The target was a transcriptional regulator of the MarR family.

Target sequence: MKDFEKLYEATTKLVSTSLKVKDDLKKMFKQNGYDITTDHYALLRFLWEQDGISQIDLCEKSCKDKSNTTRILDVMKNKGLIVRKVDVKDRRKFQIFLTDLGRELEEPLNEIASIYATETFKSISDEELPLFTDILDRIGK

Starting nanobody (VHH), numbered sequentially: QLQLVESGGGLVQAGGSMRLSCAASRNLDIIYMGWHRQAPGKQRELVAKIINGDITYADSVKGRFTISRDNTKNTVYLQMNSLKVEDTAVYYCAAWLRSSLKMYWGQGTQVTVSS

A model of the two together, with the target as the first chain:
Amino acid sequence: MKDFEKLYEATTKLVSTSLKVKDDLKKMFKQNGYDITTDHYALLRFLWEQDGISQIDLCEKSCKDKSNTTRILDVMKNKGLIVRKVDVKDRRKFQIFLTDLGRELEEPLNEIASIYATETFKSISDEELPLFTDILDRIGK
Amino acid sequence: QLQLVESGGGLVQAGGSMRLSCAASRNLDIIYMGWHRQAPGKQRELVAKIINGDITYADSVKGRFTISRDNTKNTVYLQMNSLKVEDTAVYYCAAWLRSSLKMYWGQGTQVTVSS
């Protein structure tokens, strides 16, 4: 039987580390001239993979609720990163497209994120990293 | 606070070779050094980078370009062989300090490949 104090400690560390990672990456984007949150970046990664993805599919892939996803997309639209177009197959649905500005962000933002990830995980060995990922996949399942 | 100075650019005929150098102005713990390039009317793009000893090349230069680093001089090199006209660009050195939240950029050096 696992000790509750150790389970509470692990939960607290998971939450605080996650918040630090999100805040660090946002600051790095800002310091390099990009007014982009980590949530914006997460949605951009899906769009760089599949431009024209439906808003519904984007919600599912991002594991965010519809109202939260809509709010994030509205901010991204106002920043000139995306546009919404009526779905050719269903006029009640929207497809999300990158603007030229949104497309141009892929290389620089991925470069910053790559530097951050490399530095952040420098003390985690090549053997430990897949074990860590596996543990995260099992939490809450 | 970090200054990067590129050198070695110039004019070269297609099929030729050229070596670029980039020296950092301070002896700091630099975890990333790399080369980017920008052709007229195009977005700046990655050419090659070294981050914590790991080397990455853009697909367009693999097998032709070699990046190397001399940590004792805080200098990164780009050896460019089998040059093509499409390699013509301003080449920028870039570096990231362990303690920094930002990329530092050099002023660039012109490489012109003539046919």

All structures and binding effects described here came from computation rather than measurement.

## Variant 1: positions 32 and 52

The binder mutations p.Tyr32Thr/p.Asn52Asp were predicted to destabilize the complex greatly relative to the starting design. In CDR1, Tyr32 had hydrogen-bonded to target Glu111 and packed against Glu111 and Ile115, whereas Asn52 in CDR2 had only grazed target Thr118 and Glu119. The variant could not be placed reliably on the target. Threonine probably lacked the reach of tyrosine, although the two mutations were not separated.

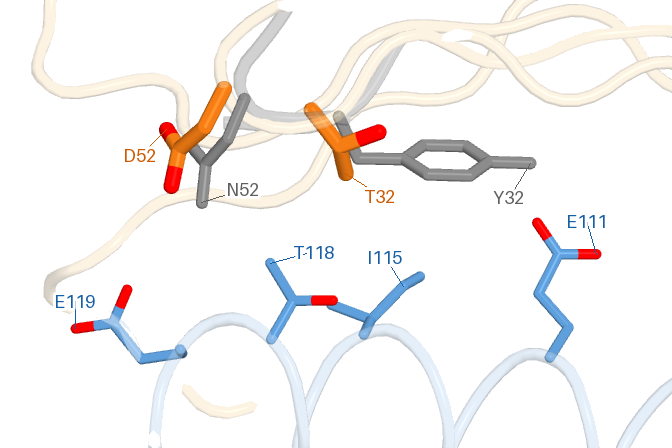
Close-up of p.Tyr32Thr/p.Asn52Asp, with old side chains in gray, new ones in orange, and target Glu111, Ile115, Thr118 and Glu119 in blue. Only one of the repeated predictions is pictured each time, with dashes for its possible hydrogen bonds; the text counts only contacts that most of the models share.

## Variant 2: positions 32 and 101

With p.Tyr32Asn/p.Leu101Asn, the modelled interface deteriorated sharply. Besides the Tyr32 ring, the binder gave up CDR3 Leu101, which had rested against target Met28 and Gln31 and made a backbone hydrogen bond to target Asn32. No dependable binding geometry emerged. Two small amides may have supplied too little nonpolar surface.

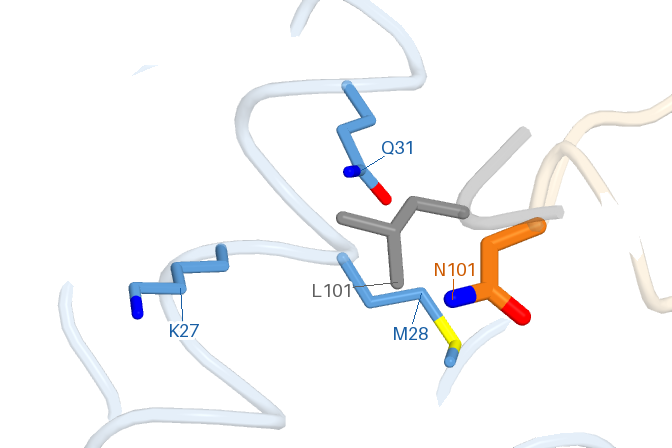
The p.Leu101Asn site with target Lys27, Met28 and Gln31.

## Variant 3: positions 31 and 52

The pair p.Ile31Thr/p.Asn52Asp was predicted to destabilize the complex. Binder Ile31, in CDR1, had packed against target Glu119, which binder Asn52 also brushed. Reduced packing or a new negative charge near that glutamate might have contributed, but the variant's placement was too uncertain to tell.

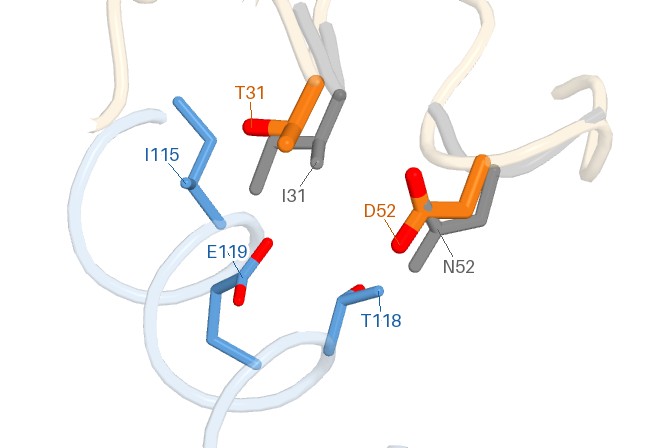
Mutations p.Ile31Thr/p.Asn52Asp beside target Ile115, Thr118 and Glu119.

## Variant 4: positions 52 and 96

The modelled interface deteriorated severely with p.Asn52Leu/p.Trp96Arg. While binder Asn52 had been peripheral, Trp96 in CDR3 had lain against target Met28, Asn32, Ile112 and Ile115. This largely hydrophobic patch seemed a poor environment for a charged arginine, though there was no trustworthy model of the new contacts, and the leucine may also have mattered.

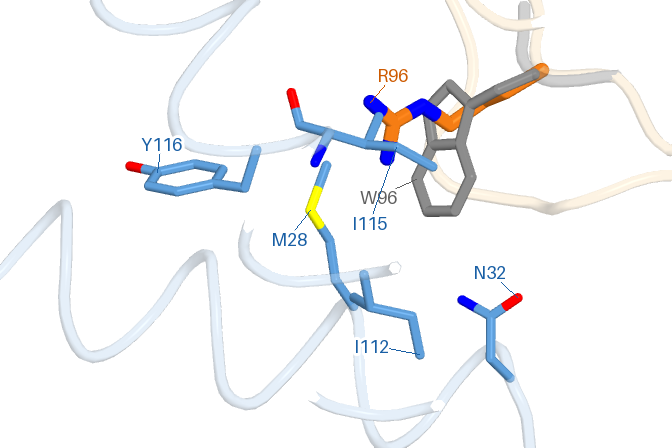
The p.Trp96Arg site, with the variant overlaid on the earlier design's pose, among target Met28, Asn32, Ile112, Ile115 and Tyr116.

## Variant 5: positions 31 and 98

Combining p.Ile31Met/p.Arg98Val was predicted to destabilize the complex strongly. Both original binder residues had touched target Glu119, and CDR3 Arg98 had formed a salt bridge with it despite lying near the positive target Lys122. Valine could not supply that charge pair, a plausible cost, but the variant settled into no convincing orientation.

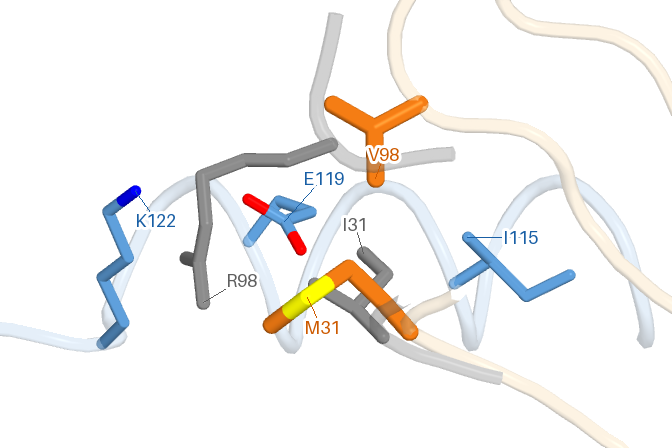
View of p.Ile31Met/p.Arg98Val with target Ile115, Glu119 and Lys122.

## Variant 6: positions 98 and 101

After p.Arg98Tyr/p.Leu101Val, the modelled interface deteriorated greatly. Tyrosine removed the binder charge that had paired with target Glu119, and valine shortened the side chain that had reached target Met28 and Gln31. Either could have been responsible, and the new contacts could not be assigned with confidence.

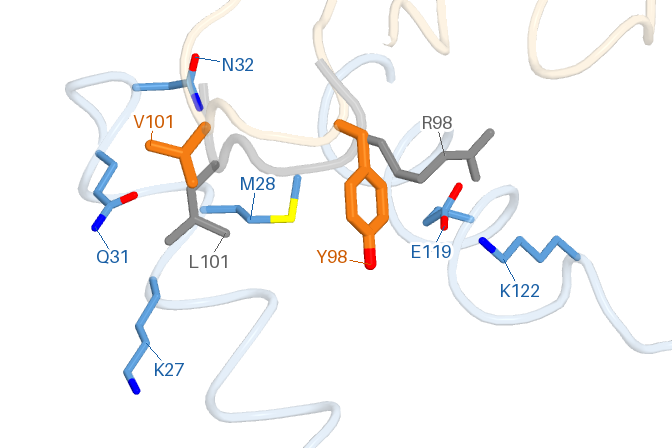
Mutations p.Arg98Tyr/p.Leu101Val with target Lys27, Met28, Gln31, Asn32, Glu119 and Lys122.

## Variant 7: positions 98 and 103

A large destabilization of the complex was predicted for p.Arg98Asn/p.Met103Thr. In CDR3, Arg98 had paired with target Glu119, while Met103 had packed against target Ile115 and made a backbone hydrogen bond to target Asn32. Shorter, neutral replacements might have lost both the charge pairing and the packing, although no reliable arrangement was found. The starting design remained the running best.

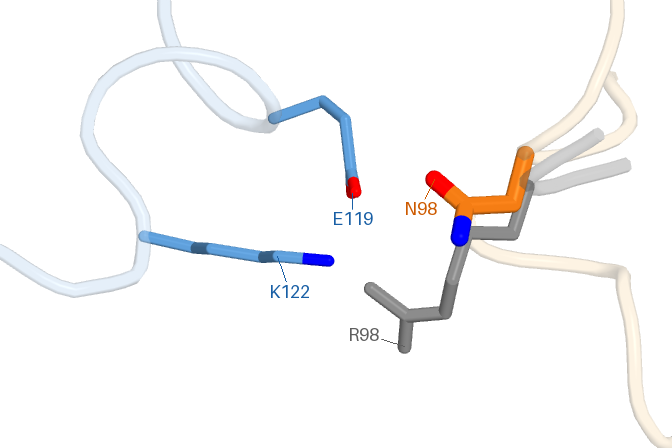
The p.Arg98Asn site near target Glu119 and Lys122, with the variant superimposed on the earlier design's pose.

## Variant 8: positions 96 and 101

The pair p.Trp96Phe/p.Leu101Gln was predicted to stabilize the complex, and this variant became the running best. Binder Phe96 still met target Met28 and Ile115 but no longer reached Asn32 or Ile112. Binder Gln101 kept the backbone hydrogen bond to target Asn32 while giving up leucine's packing.

Elsewhere, binder Ile31 gained contact with target Ile115, and framework His36 gained packing and a hydrogen bond with target Glu107. Binder Gln43 lost its hydrogen bond to the target Glu104 backbone, and binder Met103 lost contact with target Ile115. The smaller aromatic ring may have let the nanobody sit differently, but neither mutation could be credited alone.

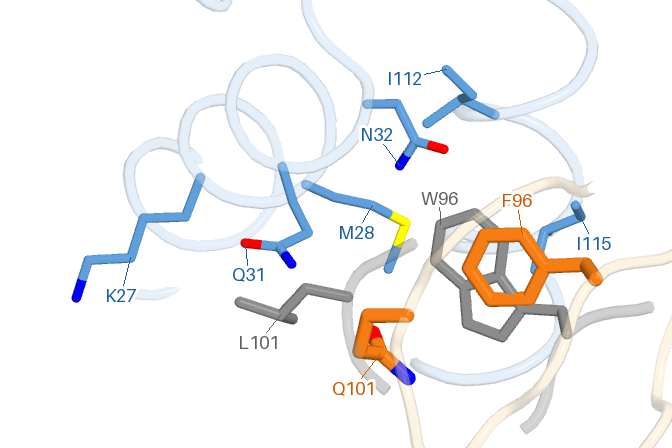
Close-up of p.Trp96Phe/p.Leu101Gln with target Lys27, Met28, Gln31, Asn32, Ile112 and Ile115.

## Variant 9: position 51

With p.Ile51Val, the modelled interface deteriorated. In the running best, CDR2 Ile51 lay against target Ser114 and Thr118, one helical turn apart. Valine, a carbon smaller, reached only Thr118. Packing also disappeared between binder His36 and target Glu107, and between binder Leu46 and target Glu111. Valine appeared too short to span this part of the helix.

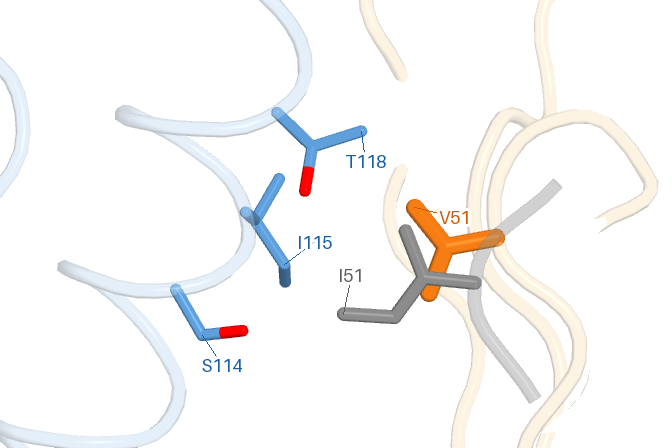
The p.Ile51Val site facing target Ser114, Ile115 and Thr118.

## Variant 10: position 51

With p.Ile51Leu, the modelled interface improved, and the mutation was carried forward. Binder Leu51 retained target Ser114 and Thr118 and added Ile115, while its neighbour Asn52 gained packing against target Thr118. Since leucine and isoleucine are the same size, shape was the likely explanation: branching farther from the backbone seemed to fit the helix surface better.

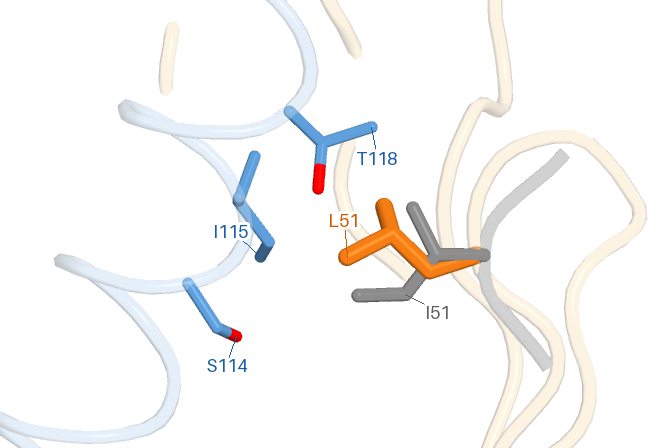
The p.Ile51Leu site facing target Ser114, Ile115 and Thr118.

## Variant 11: positions 49 and 52

The CDR2 mutations p.Lys49Arg/p.Asn52Asp were predicted to stabilize the complex, and both joined the running best. Binder Arg49 preserved lysine's salt bridge with target Glu111 but not its hydrogen bond to Ser114. Binder Asp52 stayed against target Thr118, exchanging a hydrogen bond to Glu119 for a close approach of like charges.

These contacts did not explain the gain. Arginine's broad guanidinium group may have paired better with the glutamate, but its effect was not isolated. Asp52, also present in variants 1 and 3, was at least tolerated in this setting.

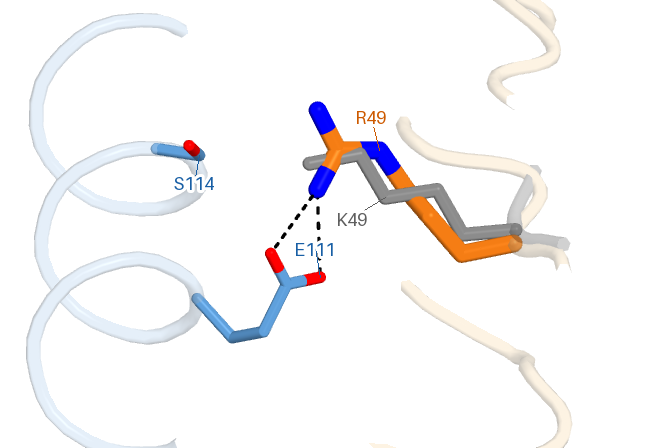
Close-up of p.Lys49Arg with target Glu111 and Ser114.

## Variant 12: positions 98 and 102

The CDR3 mutations p.Arg98Lys/p.Lys102Asn were predicted to destabilize the complex. Like arginine, binder Lys98 formed a salt bridge with target Glu119 and sat near target Lys122. Binder Asn102 kept the packing against target Gln31 and added a hydrogen bond to it. The contacts therefore offered no clear cause. Arginine's geometry or the positive charge at position 102 might have mattered.

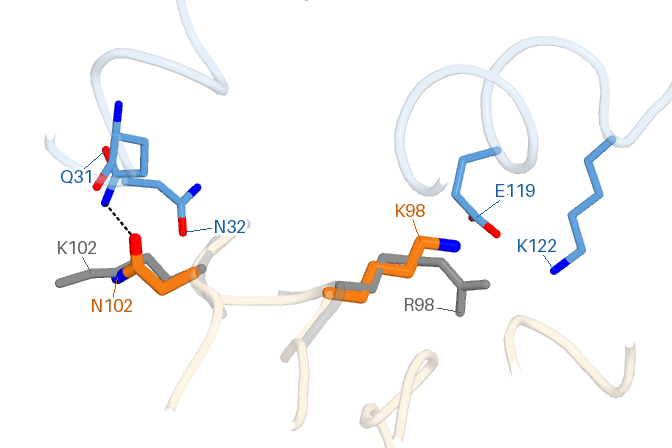
Mutations p.Arg98Lys/p.Lys102Asn beside target Gln31, Asn32, Glu119 and Lys122.

## Variant 13: positions 98 and 103

On introducing p.Arg98Trp/p.Met103Tyr, the modelled interface deteriorated sharply. Binder Trp98 packed against target Met28, Tyr116 and Glu119, but the salt bridge was gone. Binder Tyr103 kept the backbone hydrogen bond to target Asn32 and added contact with Ile115.

Framework Gln43 and Leu46 gained backbone-mediated hydrogen bonds to target Glu104 and Glu107, respectively, and binder Gln101 reached target Met28. However, binder Tyr32 lost its hydrogen bond and packing with target Glu111, and binder His36 lost its hydrogen bond to target Glu107. The added contacts apparently did not make up for the disrupted interactions with the glutamate side chains.

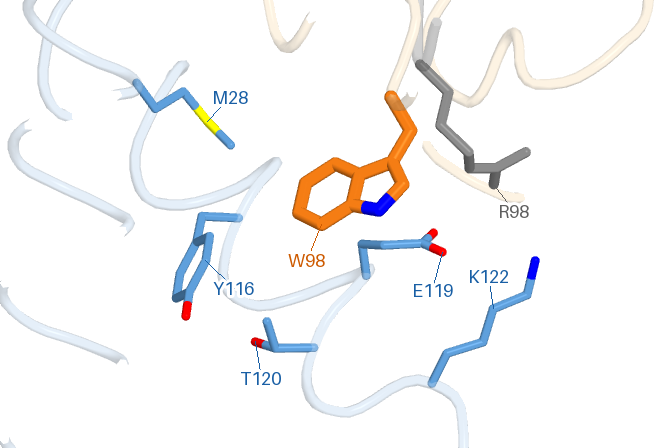
The p.Arg98Trp site with target Met28, Tyr116, Glu119, Thr120 and Lys122.

## Variant 14: position 51

On its own, p.Leu51Arg was predicted to destabilize the complex greatly. Binder Arg51 still touched target Ser114 and Ile115 and added a hydrogen bond to Ser114, but lost Thr118. Framework Arg44 lost its salt bridge and packing with target Glu107. Binder Leu46 traded packing against target Glu111 for a backbone hydrogen bond to Glu107, while binder Arg49 gained packing against Glu111. A long, charged side chain seemed to fit poorly here and to disturb the framework contacts.

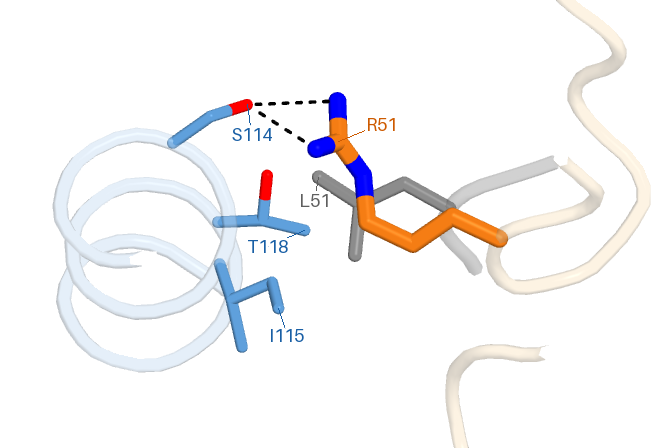
View of p.Leu51Arg with target Ser114, Ile115 and Thr118.

## Variant 15: position 49

Following p.Arg49Asn, the modelled interface deteriorated. The binder's salt bridge from this position to target Glu111 became a neutral hydrogen bond, with no other change in contacts. This single mutation suggested that polarity alone was insufficient and that the glutamate favored a long, positive partner.

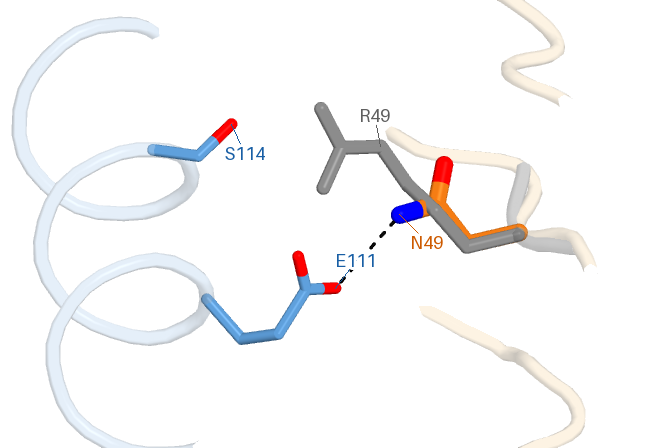
The p.Arg49Asn site beside target Glu111 and Ser114.

## Variant 16: positions 49 and 51

The pair p.Arg49Tyr/p.Leu51Tyr was predicted to destabilize the complex severely. It removed both the binder charge facing target Glu111 and the leucine fitted against target Ser114, Ile115 and Thr118. Two bulky rings may also have crowded the helix, though the nanobody's position was too uncertain to show this.

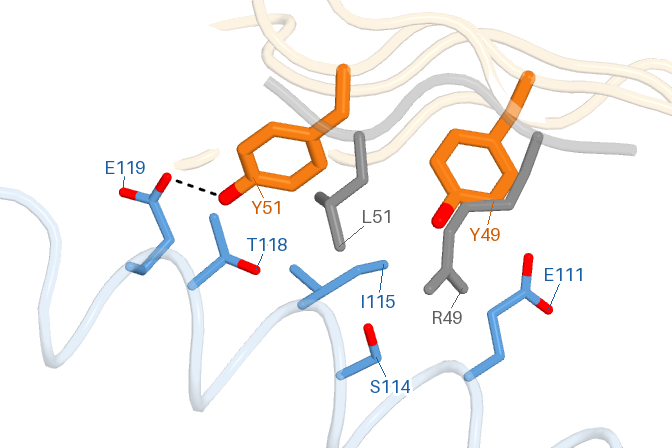
Mutations p.Arg49Tyr/p.Leu51Tyr with target Glu111, Ser114, Ile115, Thr118 and Glu119.

## The overall best design

Variant 11 ranked highest, carrying p.Lys49Arg/p.Ile51Leu/p.Asn52Asp/p.Trp96Phe/p.Leu101Gln. Its modelled interface was greatly improved over the start and was predicted with confidence.

Final sequence: QLQLVESGGGLVQAGGSMRLSCAASRNLDIIYMGWHRQAPGKQRELVARILDGDITYADSVKGRFTISRDNTKNTVYLQMNSLKVEDTAVYYCAAFLRSSQKMYWGQGTQVTVSS

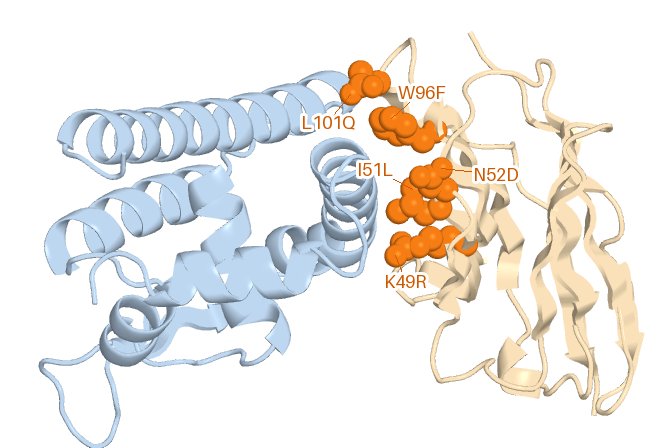
The whole final complex, with the target in pale blue, the binder in pale orange, and side chains that differ from the start as orange spheres.

## What the predictions favored

The predictions favored positive and hydrogen-bonding partners for a row of helical glutamates. Target Glu107 was met by framework His36 and Arg44, target Glu111 by binder Tyr32 and Arg49, and target Glu119 by binder Arg98. The evidence for charge was cleanest at position 49. Every variant replacing Tyr32 or Arg98 ranked lower, although each carried a second mutation.

Around target Ile115, shape appeared to matter more than bulk. Leucine was the best residue tried at binder position 51, while Ile31 and an aromatic ring at 96 supplied further nonpolar contact. Phe96 was favored together with Gln101. Binder positions 101 and 103 held target Asn32 through backbone hydrogen bonds, leaving their side-chain needs less clear.

The predictions argued against shortening binder position 51, placing arginine there, or neutralizing position 49. Less directly, they disfavored small polar residues at 32, arginine at 96, and exchanging the salt bridge at 98 for aromatic packing.